# Minibinder variants against a bacterial four helix bundle protein

The target is a four helix bundle protein from bacteria.

Target sequence: MQNEKLKARNDIAVQSIEYAVEVIHLCRELQQDGVGRVIGKQFLRSGTSIGANVQEAQGAQSKADFIAKMSIAHKEALESAYWLRLFEKAKVSPAVRLAWLVDETEQLIKILSAILITAKQSKKTV

Starting binder sequence: SMKAKEVMYIVERVFNANAKFLGLPSDPDGEPARFLKRFLDAIDKYETISEDTFVQINQLASQYLFDGDDADDVVAKLEKLLKDSQ

Co-folded model of the target and the binder:
Amino acid sequence: MQNEKLKARNDIAVQSIEYAVEVIHLCRELQQDGVGRVIGKQFLRSGTSIGANVQEAQGAQSKADFIAKMSIAHKEALESAYWLRLFEKAKVSPAVRLAWLVDETEQLIKILSAILITAKQSKKTV
Amino acid sequence: SMKAKEVMYIVERVFNANAKFLGLPSDPDGEPARFLKRFLDAIDKYETISEDTFVQINQLASQYLFDGDDADDVVAKLEKLLKDSQ
Repeated sequence: MQNEKLKARNDIAVQSIEYAVEVIHLCRELQQDGVGRVIGKQFLRSGTSIGANVQEAQGAQSKADFIAKMSIAHKEALESAYWLRLFEKAKVSPAVRLAWLVDETEQLIKILSAILITAKQSKKTV
Repeated sequence: SMKAKEVMYIVERVFNANAKFLGLPSDPDGEPARFLKRFLDAIDKYETISEDTFVQINQLASQYLFDGDDADDVVAKLEKLLKDSQ
């Protein structure tokens, strides 16, 4: 793991940008075959949307808006996990190529789920 | 069950995301950073954490972050939760 990635591990905004870079790299590789190109576009959208919604959540003006944006990021992470599982099962990409993205997607899902649990459990919602 | 190191990894990111939204000071010598260190250190005393305990850990973090509960009280609750969950 590179030093820059290690320095960013405690910030989901940076983590999700680095994730999106690897999403882009994989999607460029998938352009070589027609099916891979089409389903790769779906993964590109969902995988890059995680970080976009995390960024919007950081600028939220209310707890409800923060939760809404983080909820969208969480849904996009779940969708991204589906596409990666599909790429592996349909042999669109070998499992070794997908391993980092699969693991990182699972971590983002856990982190986003826990962010939502923490924000939603507040007694001071008013 | 989860490895405690994985729990710490997630908790740190959860804390930082919520603290940033809440506008809490990010100063490494500030009170929020000291709370986080104590919170993580308590988790680090264990090797594994159950999934149910992980959910409760995040609920305790919410008490400090969103409810404004006292840092010492929340850490004490965490220590009791972790000890009781063995």

Every structure here, and every gain, loss or tie in binding, is computed rather than measured.

## 1. N58Y

N58Y: no real change in predicted binding. On the binder's third helix, N58 makes a backbone hydrogen bond to target T118. With tyrosine, that bond gives way to packing against target A114, and the exchange appears to be about even. The starting design remains the running best.

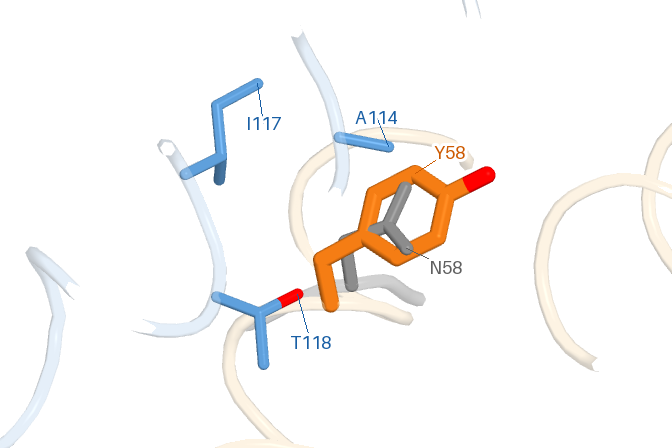
N58Y beside target A114, I117 and T118, with the old side chain in gray, the new one in orange and target residues in blue. Each close-up shows one of several predicted models, with close polar atoms joined by dashes; the text follows the consensus of the predictions, so the two can differ.

## 2. N58I

Against the target, the N58I variant is predicted to perform on par with the running best. Isoleucine also gives up the bond to target T118, and lays its branched hydrocarbon against target A114, I117 and T118. The chemistry suits this largely nonpolar patch, but the broader contact brings no clear advantage, so the binder keeps N58.

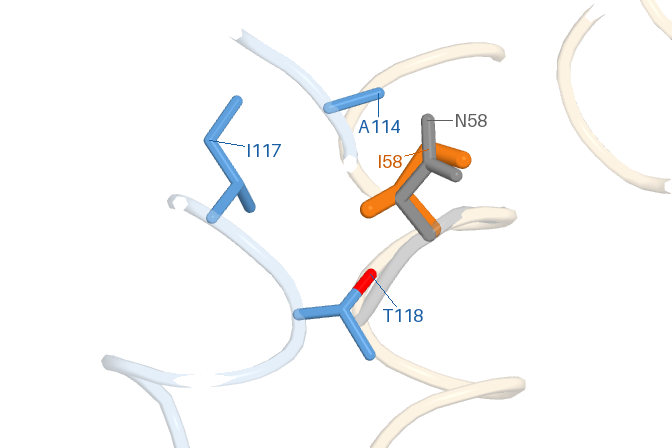
N58I with target A114, I117 and T118.

## 3. F66I

The thing to know about F66I is that it greatly weakens the modelled interaction with the target. Binder F66, on helix 3, rests against target K63, T118, A119 and S122, whereas isoleucine only grazes target T118 and Q121.

The changes spread along the interface. Binder S62 loses its hydrogen bond to the target T118 backbone, binder Q59 leaves target Q121, and binder N18 shifts from target F66 to T118. Isoleucine is probably too short to fill the space the ring occupies, and the edit is dropped.

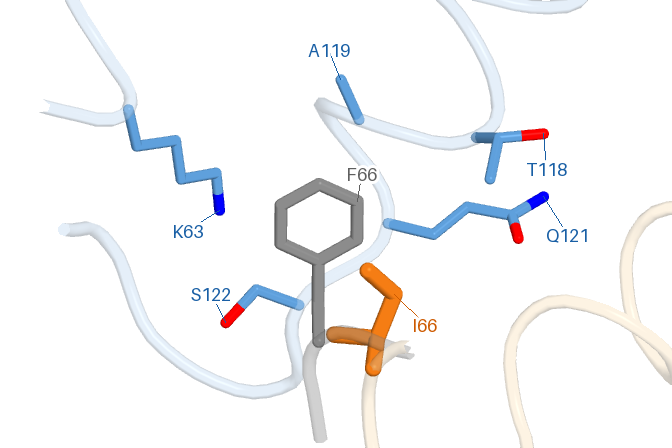
F66I with target K63, T118, A119, Q121 and S122.

## 4. I10T

The I10T variant is predicted to bind the target worse. I10, on the binder's first helix, lies against target K110 and I111, and threonine reaches only I111. A smaller side chain bearing a hydroxyl is likely a poorer match for a surface made of isoleucine and the hydrocarbon stem of a lysine. The binder keeps I10.

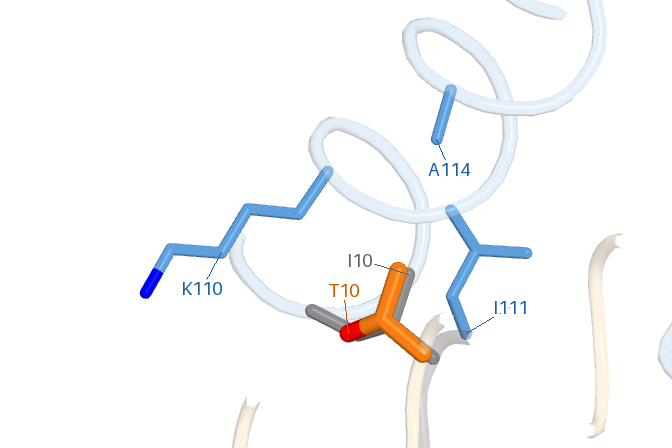
I10T with target K110, I111 and A114.

## 5. K20R

The K20R variant's computed grip on the target is no tighter or looser than before. Binder K20, on helix 1, forms a salt bridge with target D11 and leans on target Q58. Arginine preserves both and adds a hydrogen bond to Q58, while binder D67 loses a backbone hydrogen bond to target K124. Either positive side chain seems to serve, and the edit is not kept.

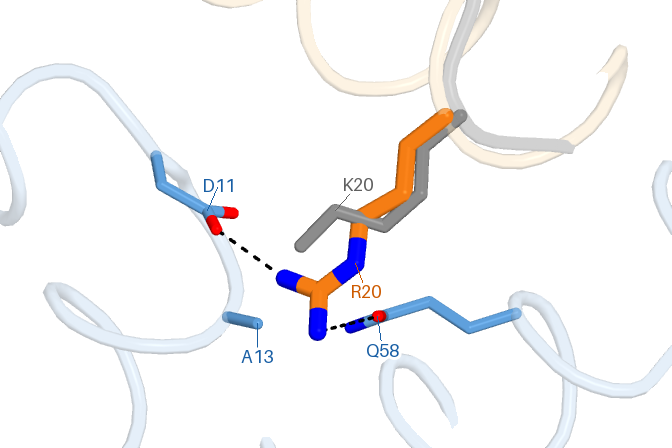
K20R with target D11, A13 and Q58.

## 6. F66W

Given F66W, binding is expected to improve. Tryptophan retains the contacts with target K63, T118 and A119, lets go of target S122 and reaches the target's own F66. Binder S62 also settles against target Q121. The larger ring system plausibly fills this site better and benefits from an aromatic partner. F66W becomes the running best.

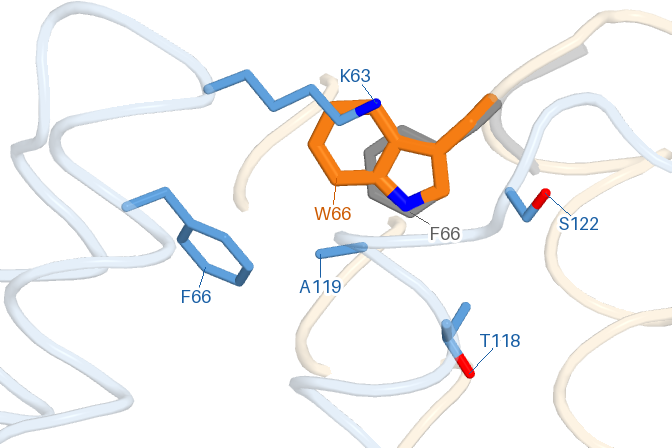
Binder edit F66W with target K63, F66, T118, A119 and S122.

## 7. S62D

S62D: a far worse binder in the prediction. Binder S62, on helix 3, hydrogen bonds to the backbone of target T118 and sits against T118 and Q121. With aspartate, the binder cannot be placed reliably on the target, so there are no new contacts to interpret. One likely cause is the cost of pressing a larger, charged group against the target helix, where it would shed water and face backbone carbonyl oxygens. The edit is dropped.

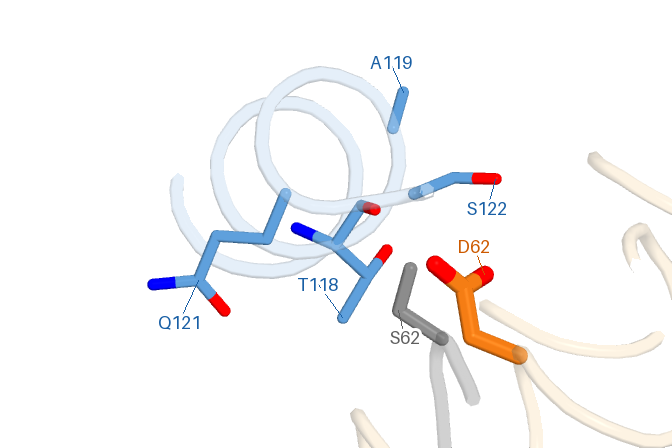
S62D with target T118, A119, Q121 and S122.

## 8. V14I

Against the target, the V14I variant is predicted to perform far worse than the running best. Binder V14, on helix 1, meets target A114, I115 and T118. Isoleucine touches the same residues, but binder I10 comes away from target K110 and I111, and binder S62 from target Q121. This suggests a space so tight that an extra carbon props the surfaces apart. The running best is unchanged.

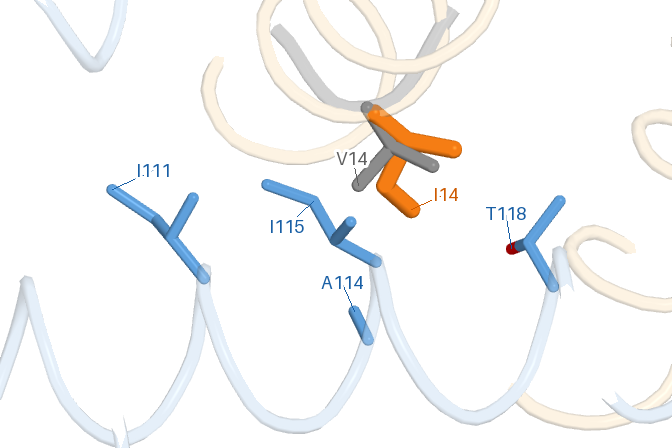
V14I with target I111, A114, I115 and T118.

## 9. I57V

The thing to know about I57V is that it leaves the predicted interaction with the target essentially alone. Binder position 57 is on helix 3, and neither isoleucine nor valine makes a lasting contact with the target there. A modest trim away from the contact surface would be expected to matter little. The binder keeps I57.

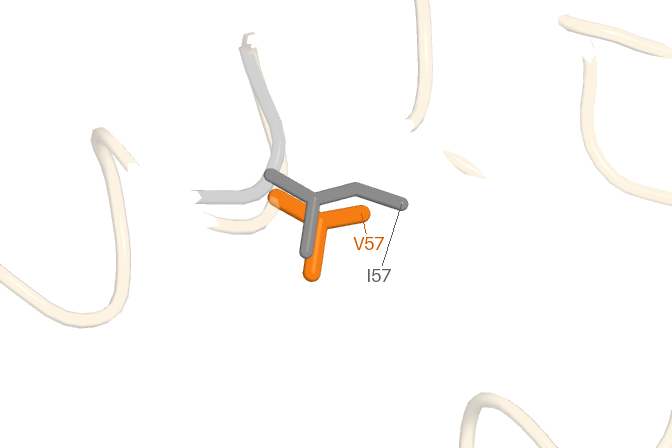
I57V, with no target residue near enough to be drawn.

## 10. N58I

The N58I variant, now built on F66W, is predicted to bind the target about as well as the running best. Isoleucine again trades the backbone hydrogen bond to target T118 for packing on target A114, I117 and T118. This time binder N18 also gains a hydrogen bond to target T118. The edit is thus neutral with either aromatic residue at binder position 66, and it is not carried forward.

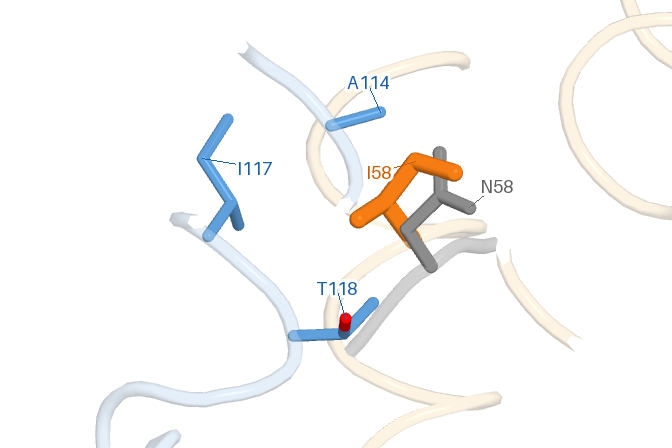
N58I with target A114, I117 and T118.

## 11. S62G

The S62G variant's modelled grip on the target is tighter than before. Removing the serine side chain costs its hydrogen bond to the target T118 backbone and its packing on target T118 and Q121. Glycine instead bonds to target Q121 through its own backbone.

Glycine is usually unfavorable within a helix, but here it may let the two chains approach more closely. A shortage of room would also fit the result with aspartate. The running best is now S62G/F66W.

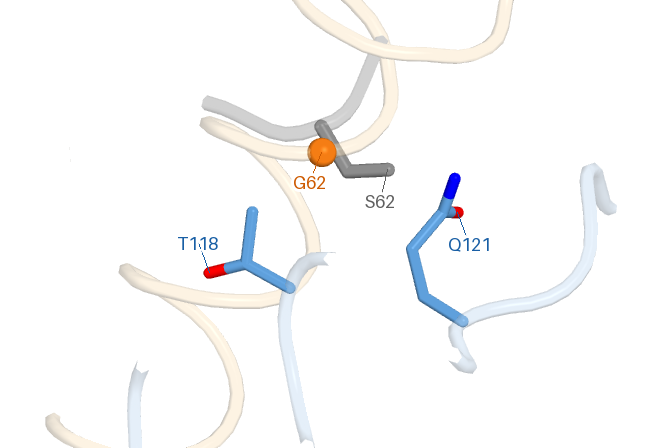
S62G with target T118 and Q121.

## 12. V14A

Given V14A, the expectation is improved binding. Alanine still touches target A114 and I115 but no longer reaches T118. Binder N18, a helical turn away, now packs against target T118 and hydrogen bonds to the target I115 backbone. The gain comes although binder E12 leaves target N10 and binder G62 loses its bond to target Q121.

Taken with V14I, this points to size as the deciding factor: the smaller side chain probably lets helix 1 sit closer to the target. The running best becomes V14A/S62G/F66W.

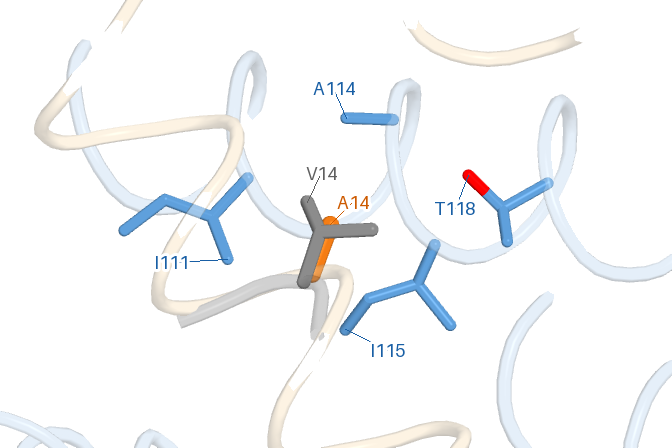
V14A with target I111, A114, I115 and T118.

## 13. R13Y

R13Y: no appreciable change in computed binding. Binder R13, on helix 1, hydrogen bonds to target N10 and the R9 backbone, and lies along target N10 and I111. Tyrosine bonds to target Q15 instead and spreads over target N10, D11, I12, Q15 and I111. Binder E12 also gains packing and a hydrogen bond with target N10. The new contacts seem only to replace what arginine provides, so the binder keeps R13.

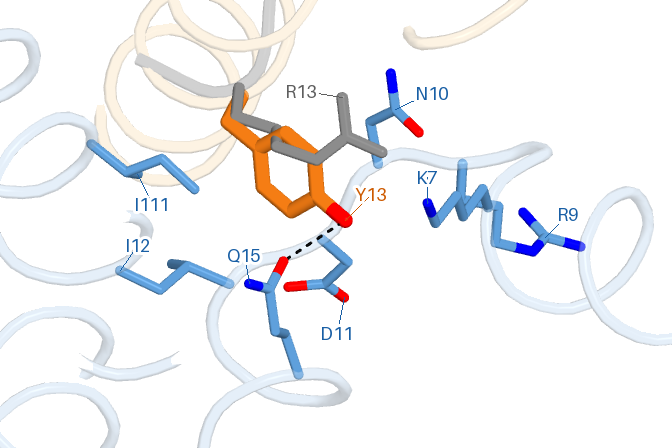
R13Y with target K7, R9, N10, D11, I12, Q15 and I111.

## 14. A61S

Against the target, the A61S variant is expected to perform on par with the running best. Alanine at this helix 3 position only brushes target T118, and serine does the same, with no partner on the target for its hydroxyl. A hydrogen bond appears between binder E12 and target N10 without evident benefit. The edit is not kept.

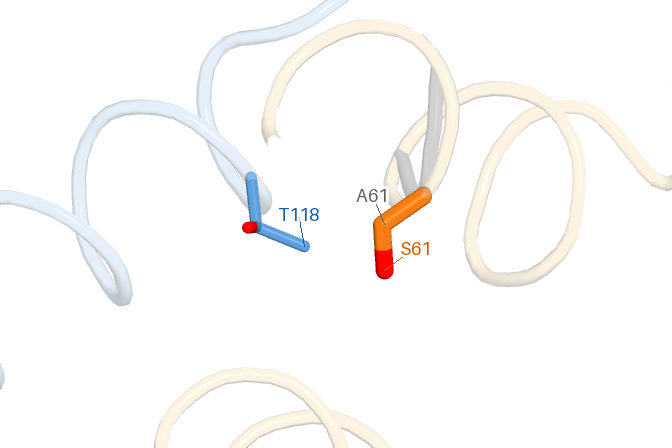
A61S with target T118.

## 15. I10L

The thing to know about I10L is that it leaves the modelled interaction about as strong as before. Leucine covers target K110 and I111 as isoleucine does. Elsewhere, binder N58 gains a hydrogen bond to target T118, binder R13 loses its bonds to target R9 and N10, and binder F21 slips off target S62. Set beside I10T, this mutant suggests that nonpolar bulk matters more here than where the side chain branches. The binder keeps I10.

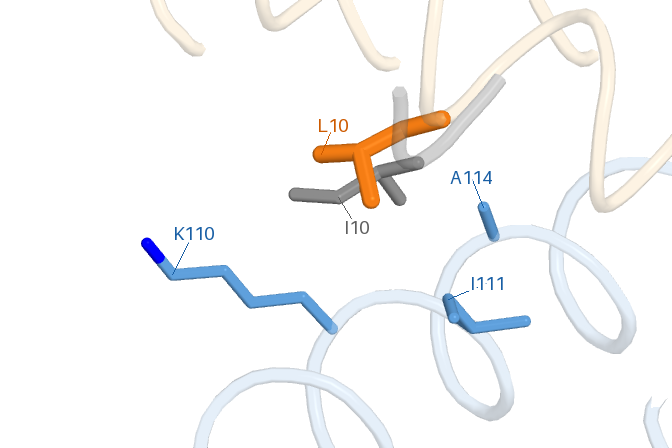
I10L with target K110, I111 and A114.

## 16. R13K

The R13K variant is predicted to bind the target about as well. Lysine preserves the positive charge and the packing on target N10 and I111, while its hydrogen bonds go to the target N10 backbone and Q15. Binder Y9 gains contact with target I111, and binder loop residue D69 loses a salt bridge to target K123. As with tyrosine, different hydrogen bond partners appear to serve equally well. The running best stands.

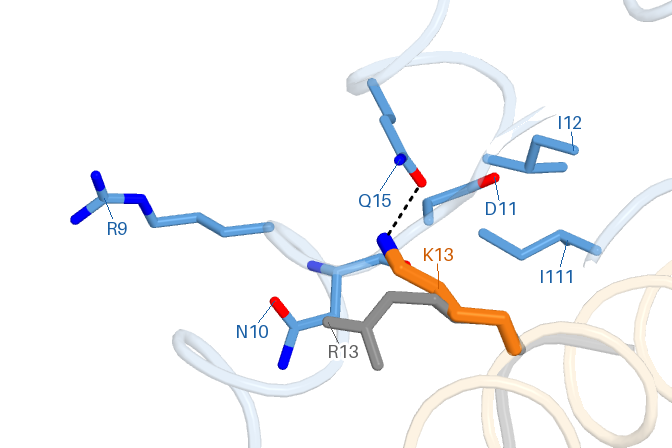
R13K with target R9, N10, D11, I12, Q15 and I111.

## 17. Q63N

The Q63N variant's predicted grip on the target is much the same as before. Binder Q63, on helix 3, only skims target K123, and the shorter asparagine makes similarly faint contact with target Q121 and K123. Neither amide seems engaged enough for its length to matter, and the edit is left out.

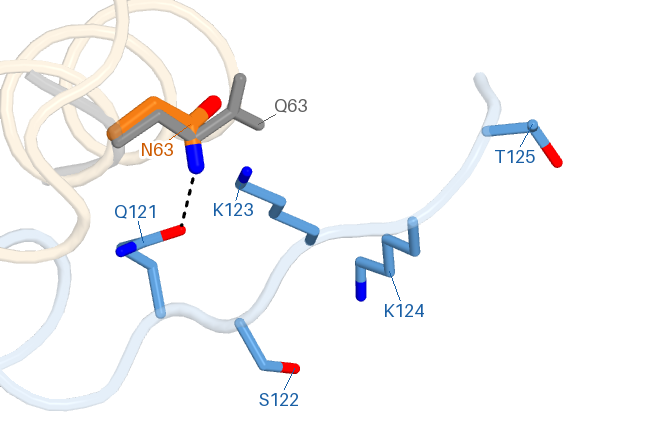
Q63N with target Q121, S122, K123, K124 and T125.

## 18. E6M

Given E6M, binding is expected to be essentially unaltered. Binder E6, on helix 1, forms a salt bridge with target K110, while methionine finds no stable contact. The bridge from binder D69 to target K123 also disappears, and binder E12 gains packing and a hydrogen bond with target N10. Those gains may compensate, or the bridges may be worth little because water competes for their charges. The binder keeps E6.

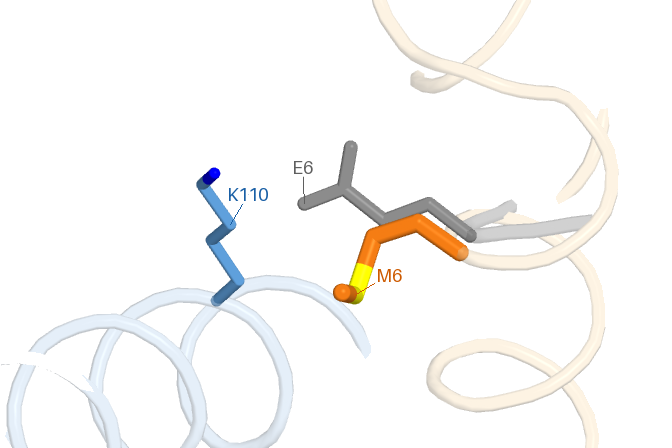
E6M with target K110.

## 19. K20I

K20I: no clear change in predicted binding. Isoleucine gives up the salt bridge to target D11 and the contact with target Q58, and rests on target R9 and N10 instead. Target R9 also picks up a hydrogen bond with the backbone of binder L24 and packing from binder S26, while binder R13 loses its hold on target R9 and N10. This part of the interface appears to rearrange at little net cost. The edit is not carried forward.

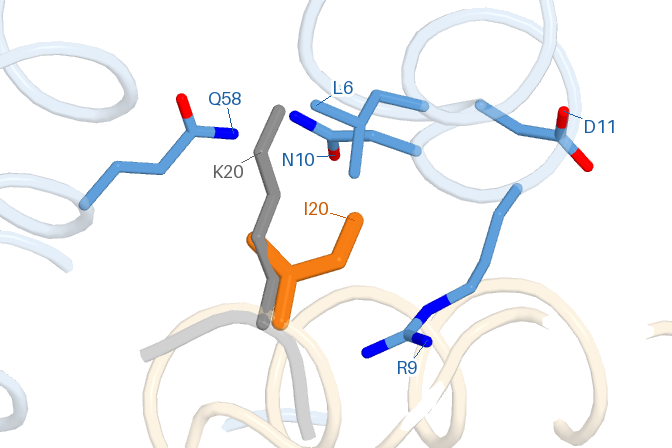
K20I with target L6, R9, N10, D11 and Q58.

## The overall best design

The best design is V14A/S62G/F66W. It is predicted to bind far better than the starting design, and its interface is modelled with confidence.

Final binder sequence: SMKAKEVMYIVERAFNANAKFLGLPSDPDGEPARFLKRFLDAIDKYETISEDTFVQINQLAGQYLWDGDDADDVVAKLEKLLKDSQ

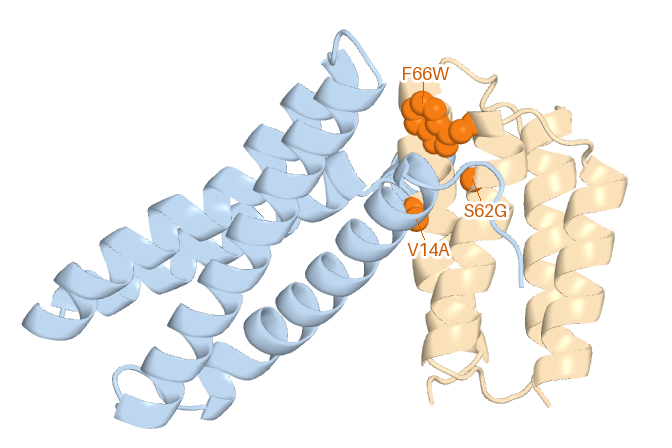
The whole final complex, with the target in pale blue, the binder in pale orange and the side chains that differ from the start as orange spheres.

## What this target wants from a binder

The predictions favor a close fit of binder helices 1 and 3 against the target stretch from K110 to A119 and the neighboring patch around target K63 and F66. At binder position 66 they favor a large aromatic residue, with tryptophan ahead of phenylalanine and isoleucine far behind. Binder positions 14 and 62 do best when small, as alanine and glycine respectively. Binder position 10 suits a sizeable aliphatic residue, isoleucine or leucine, that spans target K110 and I111.

Binder Y9, A17, N18, F21, V55, Q59, D67 and D69 also contact the target in the final model, but none is varied, so their preferences are unknown. Binder positions 6, 13, 20 and 58 tolerate the substitutions tried despite changed contacts, as do the scarcely engaged positions 57, 61 and 63.

The predictions argue against extra bulk at binder position 14, aspartate at 62, a small polar residue at 10 and loss of the ring at 66. Overall, they favor matching side chain size to the available room over simply adding contacts.